The antibody Fv covered a largely helical surface of GrpE, a nucleotide exchange factor from Actinomycetes, together with neighbouring strands and loops. All structures and effects described here came from computational prediction, and none was checked in the laboratory.

Target sequence: MLTETGAPAETGLLKRERKTLVETCIYVRDRATSKAIADRLAWALNEVGVVEDRPAGEPFDTARHEAGGTTPTADGRLAGTIAAVEISGYTDRGQVLRAPVVTVYQGDAR

Starting design: VH: QVQLQQPGAELVKPGASVKLSCKASGYTFNLADTNWVKQRPGQGLEWIGNIITVFGEFHYNEKFKNKATLTVDTSSSTAYMQLSSLTSDDSAVYYCANEVSGLLYWGQGTLVTVSA VL: DIVMTQAAPSVPVTPGESVSISCRSSKSVLFVFNNNRLYWFLQRPGQSPQLLIYRASNRASGVPDRFSGSGSGTAFTLRISRVEAEDVGVYYCLQSVMIPYTFGAGTKLELK

In silico complex, binder last:
């Protein structure tokens, strides 16, 4: 039985506070121009279980990635792979917070 | 109540520079992101850049990186934008807009007129 | 860059009608925790922009409840029920998820 001590209310407050901090760290990480600031924020997020996803070079997967654009390639081996990450994705202990936005190689298929 | 004060107008000559100010009151300046926006007469709105004041990070629209220089003076709660090498294309209203807790508050704008 | 498209440059309206203004983005404006970083502003003639809606659907303080925002990801709508004369002006959407921040070209609400 949950008591009148407010255990669920305190847990809800702590989750809301953590969410605010994580959101703020990601907001600044997305905009940081200093490598030192960016790396420190990424490290801190990872320490609390919020993992950055930058899948450059991987196959594009519509279930996990958002296409922000394409870039042409004459190399058929690159077609359908991720050329660049426009916006990092994040997961929080296995839960997707945001899919990465990526540029996908578009082949000159025949 | 959040208030942003901007001078009403600036008349400047081609080739000169002008430094526009945006003084904040009624809120903690260090917690606000200050945005600058250009509006040519009869035209839409165009984002110039901002500062994330708490981290001292400045960001520019690529179109304006060689035109605008953003600075802040936290002791006076004032954001500044300097526009350099002015031409007639720079004649516009320039707004500051502070983002605080997801809300965005606008100044009244400064009309910059570039005239020989 | 994210392109914000307001397909209608103007919408004529009779006072008392309800209208919808659309805004589409070329890329998702959804941030983490279901936060669509999408704003709606009204600029009345001769005035600075005024915030109407933030986070796609939240009304700013003091904005009448006849204004409502909806949508997610890449497609957004501002609804104005029972339009009044004071609602005349240009409506802009803005995304703030990716630098540079970008506005729609605006939709002018005009009285017939």

Binder residues are marked HC (heavy chain) or LC (light chain) and numbered sequentially along each chain; unmarked residues belong to GrpE. Each candidate was built from, and compared with, the best design so far, called the reference.

## Candidate 1

The edits were HC F55Y + HC E57V + LC S28Y + LC F31Y. In CDR-H2, HC F55 had rested on V28, while HC E57 met A32 and hydrogen-bonded to T33. In CDR-L1, the LC S28 backbone had bonded to E66, and LC F31 lay against E23, I26, Y27 and R98. The set was predicted to diminish binding greatly. No reliable binding mode emerged, leaving the cause unclear.

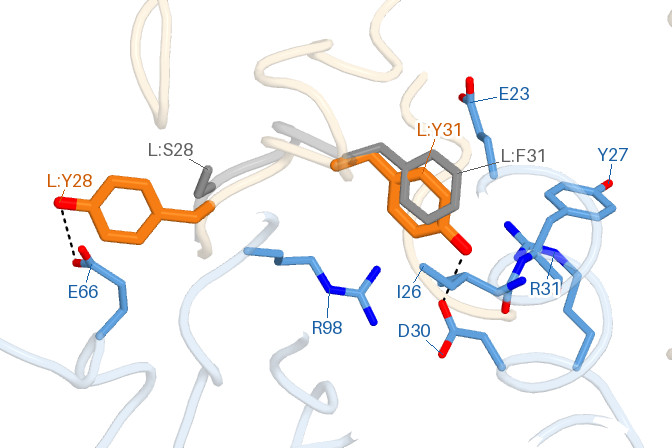
LC F31Y and LC S28Y near E23, Y27, E66 and R98, with old side chains gray, new ones orange and target residues blue. The close-ups each come from a single predicted structure, whose polar contacts are dashed; the description keeps to bonds found in a majority of the models.

## Candidate 2

HC E57Y + LC F31I replaced the glutamate bonded to T33 and the ring against Y27. The model predicted diminished binding. The Fv sat differently, with HC Y57 lacking stable contacts and LC I31 beside R31 and T33, suggesting that the original fit had been disturbed.

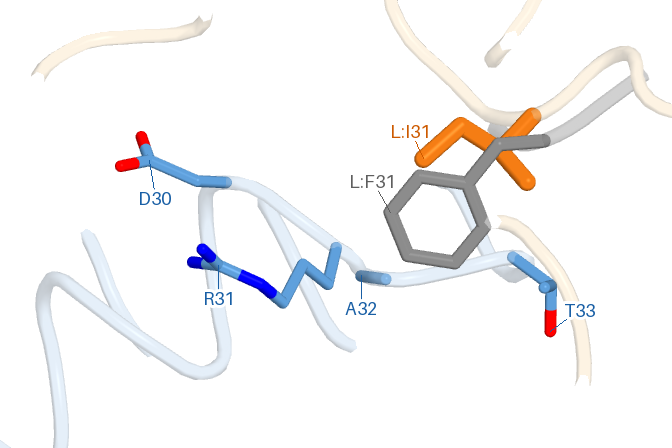
LC F31I near R31 and T33, with the old binder superimposed on the new pose.

## Candidate 3

LC A60L + LC I99T changed a CDR-L2 alanine with no lasting target contact and a CDR-L3 isoleucine that leaned on R31. Binding was predicted to diminish. In an altered pose, LC L60 only grazed E86 and LC T99 held no contact. The smaller, polar threonine may have covered the arginine less well.

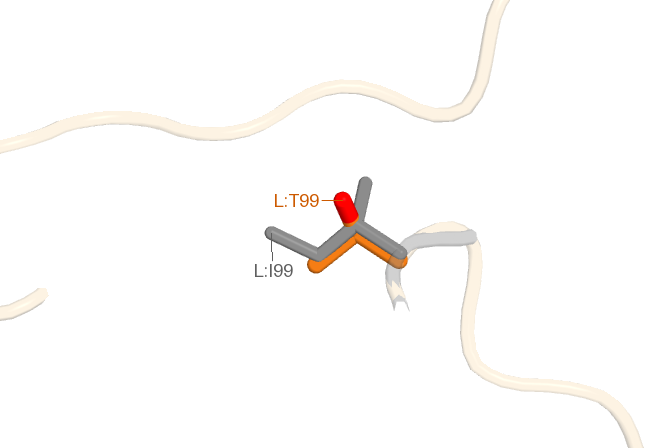
LC I99T, with the old binder superimposed on the new pose and no target residue close enough to draw.

## Candidate 4

In HC D33G + HC I52R + LC S28T + LC F31R, the original residues had respectively hydrogen-bonded to Y27, lain against Y27 and R31, bonded to E66, and covered the helix around I26. Predicted binding diminished sharply. The Fv could not be placed with confidence; the new arginines may have been repelled by R31 and R98.

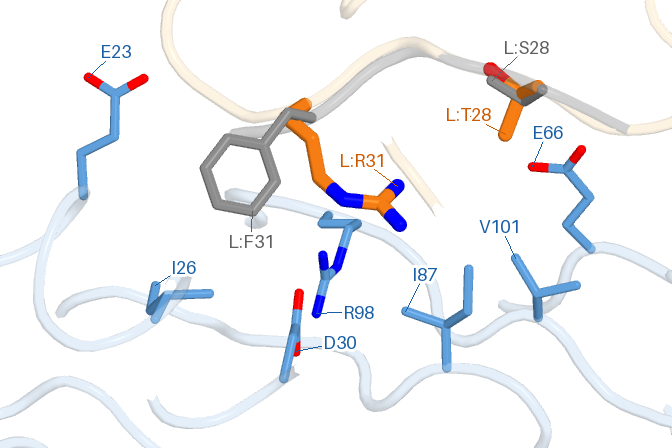
LC F31R and LC S28T near E23, I26, E66 and R98, with the variant superimposed on the earlier design's pose.

## Candidate 5

LC F31L + LC S96N altered the ring against Y27 and a CDR-L3 serine whose backbone bonded to R31. This pair was predicted to diminish binding. The pose changed and neither new residue kept hold of GrpE, though which edit displaced it was unclear.

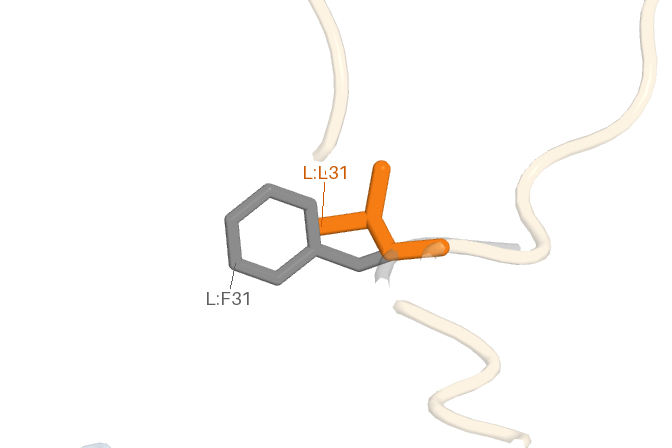
LC F31L, with the old binder superimposed on the new pose and no target residue within drawing range.

## Candidate 6

HC E57I + LC L30F exchanged the glutamate at A32 and T33 and a CDR-L1 leucine that just reached R98. The edits were predicted to boost binding, and this became the reference. LC F30 settled against R98, while HC I57 brushed V28, R31, A32 and T33. An aromatic face suits arginine, which may have offset the lost T33 hydrogen bonds and the lapsed contacts of HC I52 with Y27 and LC I99 with R31.

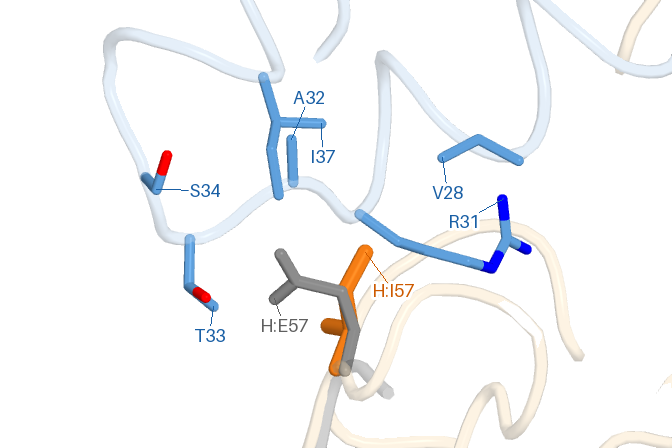
HC E57I beside V28, R31, A32 and T33.

## Candidate 7

HC I57M + LC V97L changed two loosely engaged residues, the first near V28 and A32, the second near R31 and I87. A boost in binding was predicted, and both edits were carried forward. HC M57 nestled against V28, A32 and I37; LC L97 rested on I87 and bonded to R31 through its backbone. The longer nonpolar side chains probably filled space more closely.

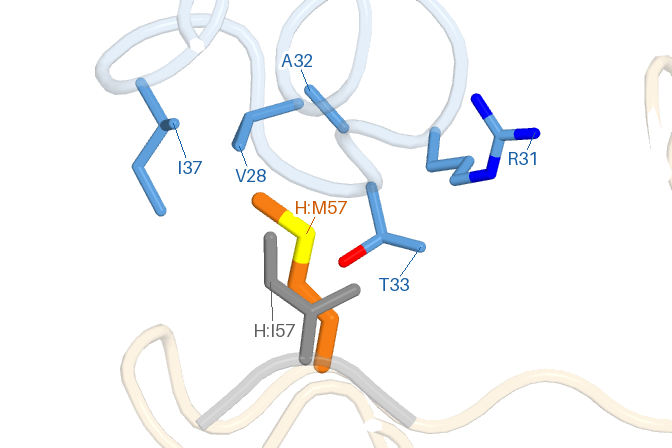
HC I57M beside V28, A32 and I37.

## Candidate 8

The edits were LC F31L + LC F33Y + LC R37N + LC L97M. The phenylalanines had covered the helix from K19 to Y27, LC R37 had lain on Y27 near the like-charged R31, and LC L97 had met R31 and I87. Binding was predicted to diminish substantially. The Fv shifted, carrying LC Y33 to T33 and I37 and leaving the other new residues disengaged. CDR-L1 had apparently lost its seat on the helix.

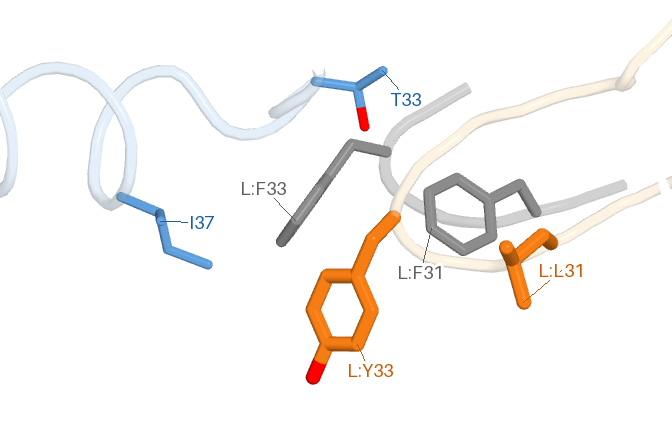
LC F33Y and LC F31L with T33 and I37, the old binder superimposed on the new pose.

## Candidate 9

LC S28A + LC V32Y replaced a serine now only skimming E66 and a valine tucked against L97 and R98. The prediction was for greatly diminished binding. No dependable pose was found, perhaps because tyrosine was too large for the valine's niche.

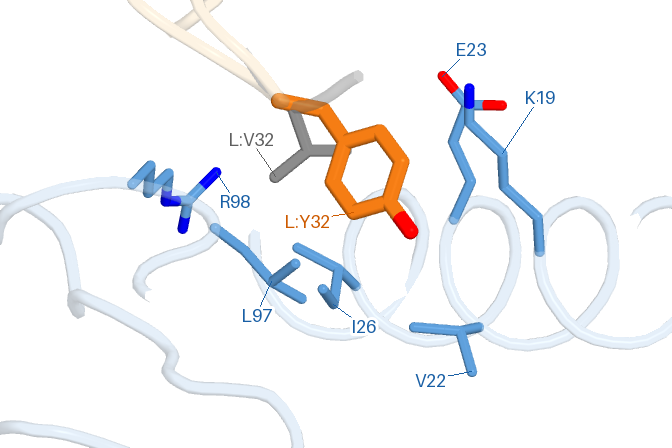
LC V32Y among E23, I26, L97 and R98.

## Candidate 10

LC F30I + LC Y101E removed the ring on R98 and a CDR-L3 tyrosine hydrogen-bonded to R31. Together they were predicted to diminish binding markedly. Each replacement merely grazed its arginine, and the glutamate formed no salt bridge despite its complementary charge. Loosening both sites plausibly explained the loss.

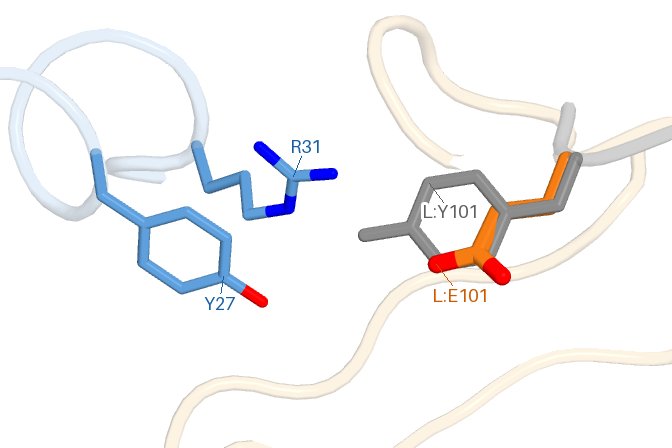
LC Y101E near Y27 and R31.

## Candidate 11

LC S28Q + LC F30L + LC R37Y + LC M98A changed residues lying, in order, at E66, R98, Y27 and I87. Predicted binding was much diminished. LC Y37 met Y27 and hydrogen-bonded to E23, but LC Q28 and LC L30 lost contact, LC A98 only brushed R31, and LC K27 lost its salt bridge with E86. Gains on the helix seemingly could not make up for releasing the strands.

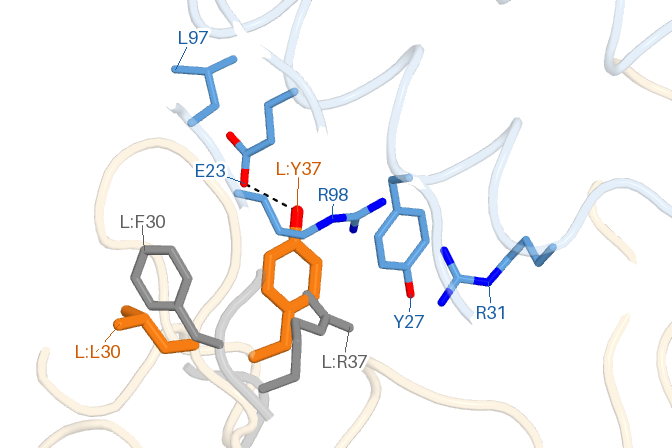
LC R37Y and LC F30L with E23, Y27, R31 and R98.

## Candidate 12

HC I52V + LC R37Y altered the isoleucine against R31 and the arginine on Y27. The pair was predicted to diminish binding. LC Y37 stayed on Y27, but the shorter HC V52 lost R31, and LC N35 no longer bonded to E23. These losses may have outweighed any relief of repulsion between LC R37 and R31.

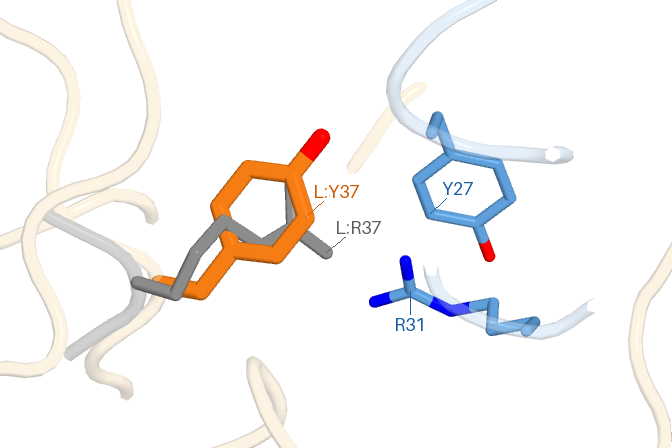
LC R37Y beside Y27 and R31.

## Candidate 13

The edits were HC H59Q + LC R37L + LC R55L + LC L97E. HC H59 had bonded to the R31 backbone, LC R37 had lain on Y27, LC R55 had formed a salt bridge with E23, and LC L97 had met R31 and I87. The model predicted strongly diminished binding. HC Q59 touched R31 without the hydrogen bond, and the leucines gave up Y27 and E23. LC E97 paired with R98 but approached the like-charged D30, probably a poor trade.

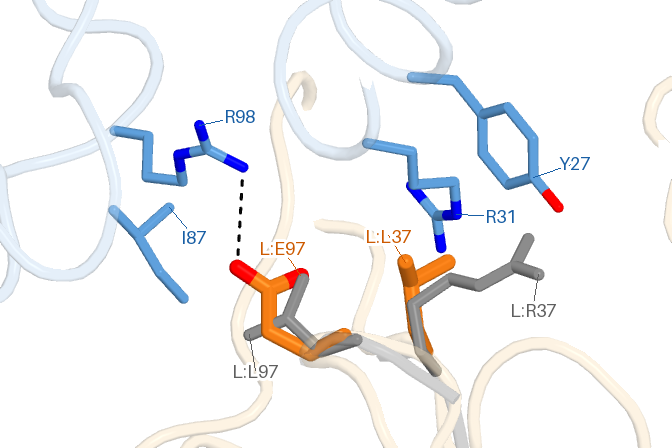
LC L97E and LC R37L with Y27, R31, I87 and R98.

## Candidate 14

LC K27R + LC F30V + LC S96D + LC L97M replaced the lysine at G68 and E86, the ring on R98, and the CDR-L3 residues whose backbones bonded to R31, the leucine also touching I87. Binding was predicted to diminish. LC R27 kept E86 but not G68, and LC D96 retained its backbone bond. LC V30 lost R98 and LC M97 made only glancing contacts, so looser packing was a likely cause.

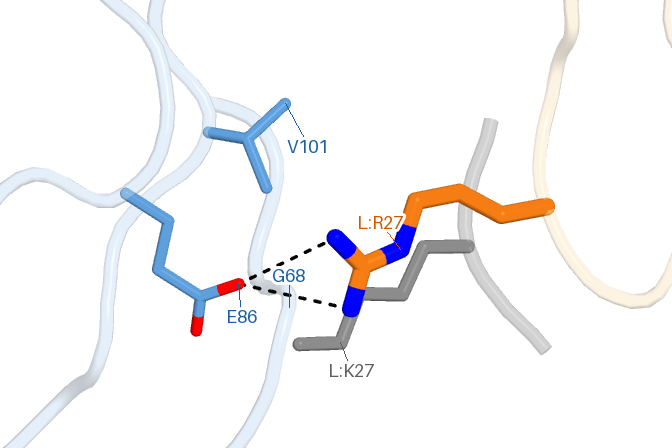
LC K27R near G68 and E86.

## Candidate 15

The edits were HC T34S + HC I52M + LC F31L + LC Y101D. HC T34 had made no stable contact, HC I52 had leaned on R31, LC F31 had covered E23, I26 and Y27, and LC Y101 had hydrogen-bonded to R31. The combination was predicted to boost binding and became the reference.

HC M52 reached both Y27 and R31, and LC D101 formed a salt bridge with R31. LC L31 lay on E23 and Y27 with a backbone bond to R98, while HC S34 remained unengaged. Closer enclosure of R31 may have outweighed the lost bond between HC D33 and Y27. No single edit could be credited, and LC F31L had also appeared in candidates 5 and 8, so its effect probably depended on context.

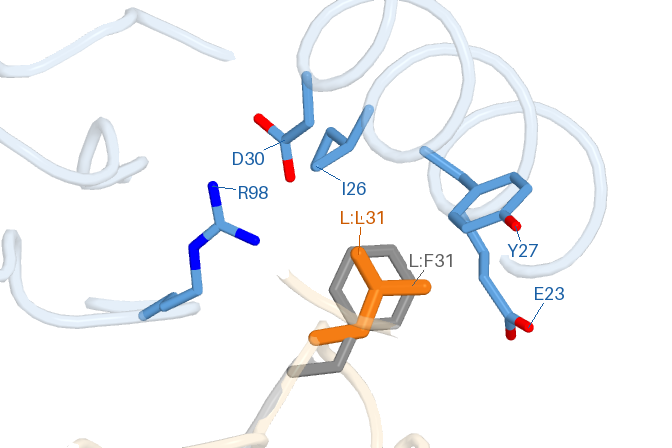
LC F31L among E23, I26, Y27 and R98.

## The final design

Candidate 15 was the best overall, with a confidently modelled interface and predicted binding greatly boosted over the start. It carried HC T34S + HC I52M + HC E57M + LC L30F + LC F31L + LC V97L + LC Y101D.

Final sequence: VH: QVQLQQPGAELVKPGASVKLSCKASGYTFNLADSNWVKQRPGQGLEWIGNIMTVFGMFHYNEKFKNKATLTVDTSSSTAYMQLSSLTSDDSAVYYCANEVSGLLYWGQGTLVTVSA VL: DIVMTQAAPSVPVTPGESVSISCRSSKSVFLVFNNNRLYWFLQRPGQSPQLLIYRASNRASGVPDRFSGSGSGTAFTLRISRVEAEDVGVYYCLQSLMIPDTFGAGTKLELK

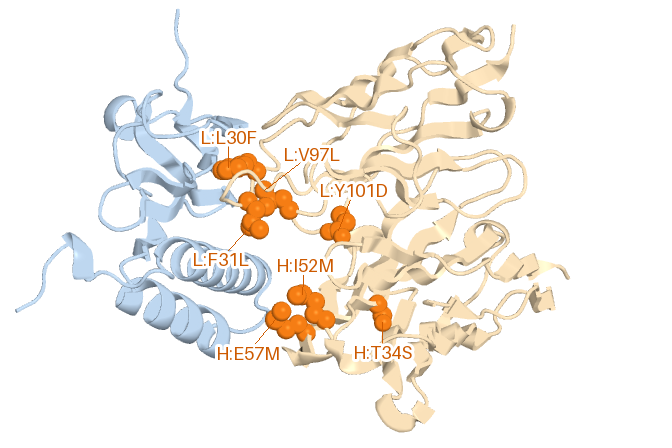
The final complex, with GrpE pale blue, the binder pale orange and side chains differing from the start as orange spheres.

## What the predictions favored

The interface centred on Y27 and R31. The predictions favored flexible nonpolar side chains around them, with methionine at HC 52 and HC 57, plus aspartate at LC 101 to pair with R31 and histidine at HC 59 to bond to its backbone. Along the helix they favored nonpolar LC L31, LC V32 and LC F33, with LC R37 on Y27 and LC N35 and LC R55 engaging E23. On the strands they favored an aromatic ring at LC 30 against R98, LC L97 and LC M98 against I87, and LC K27 opposite E86.

Changes to avoid included shrinking LC F30 or HC 52, enlarging LC V32, replacing LC R37, adding positive charge near R31 and placing an acid near D30. Because edits always came in groups, these preferences remained inferences about combinations.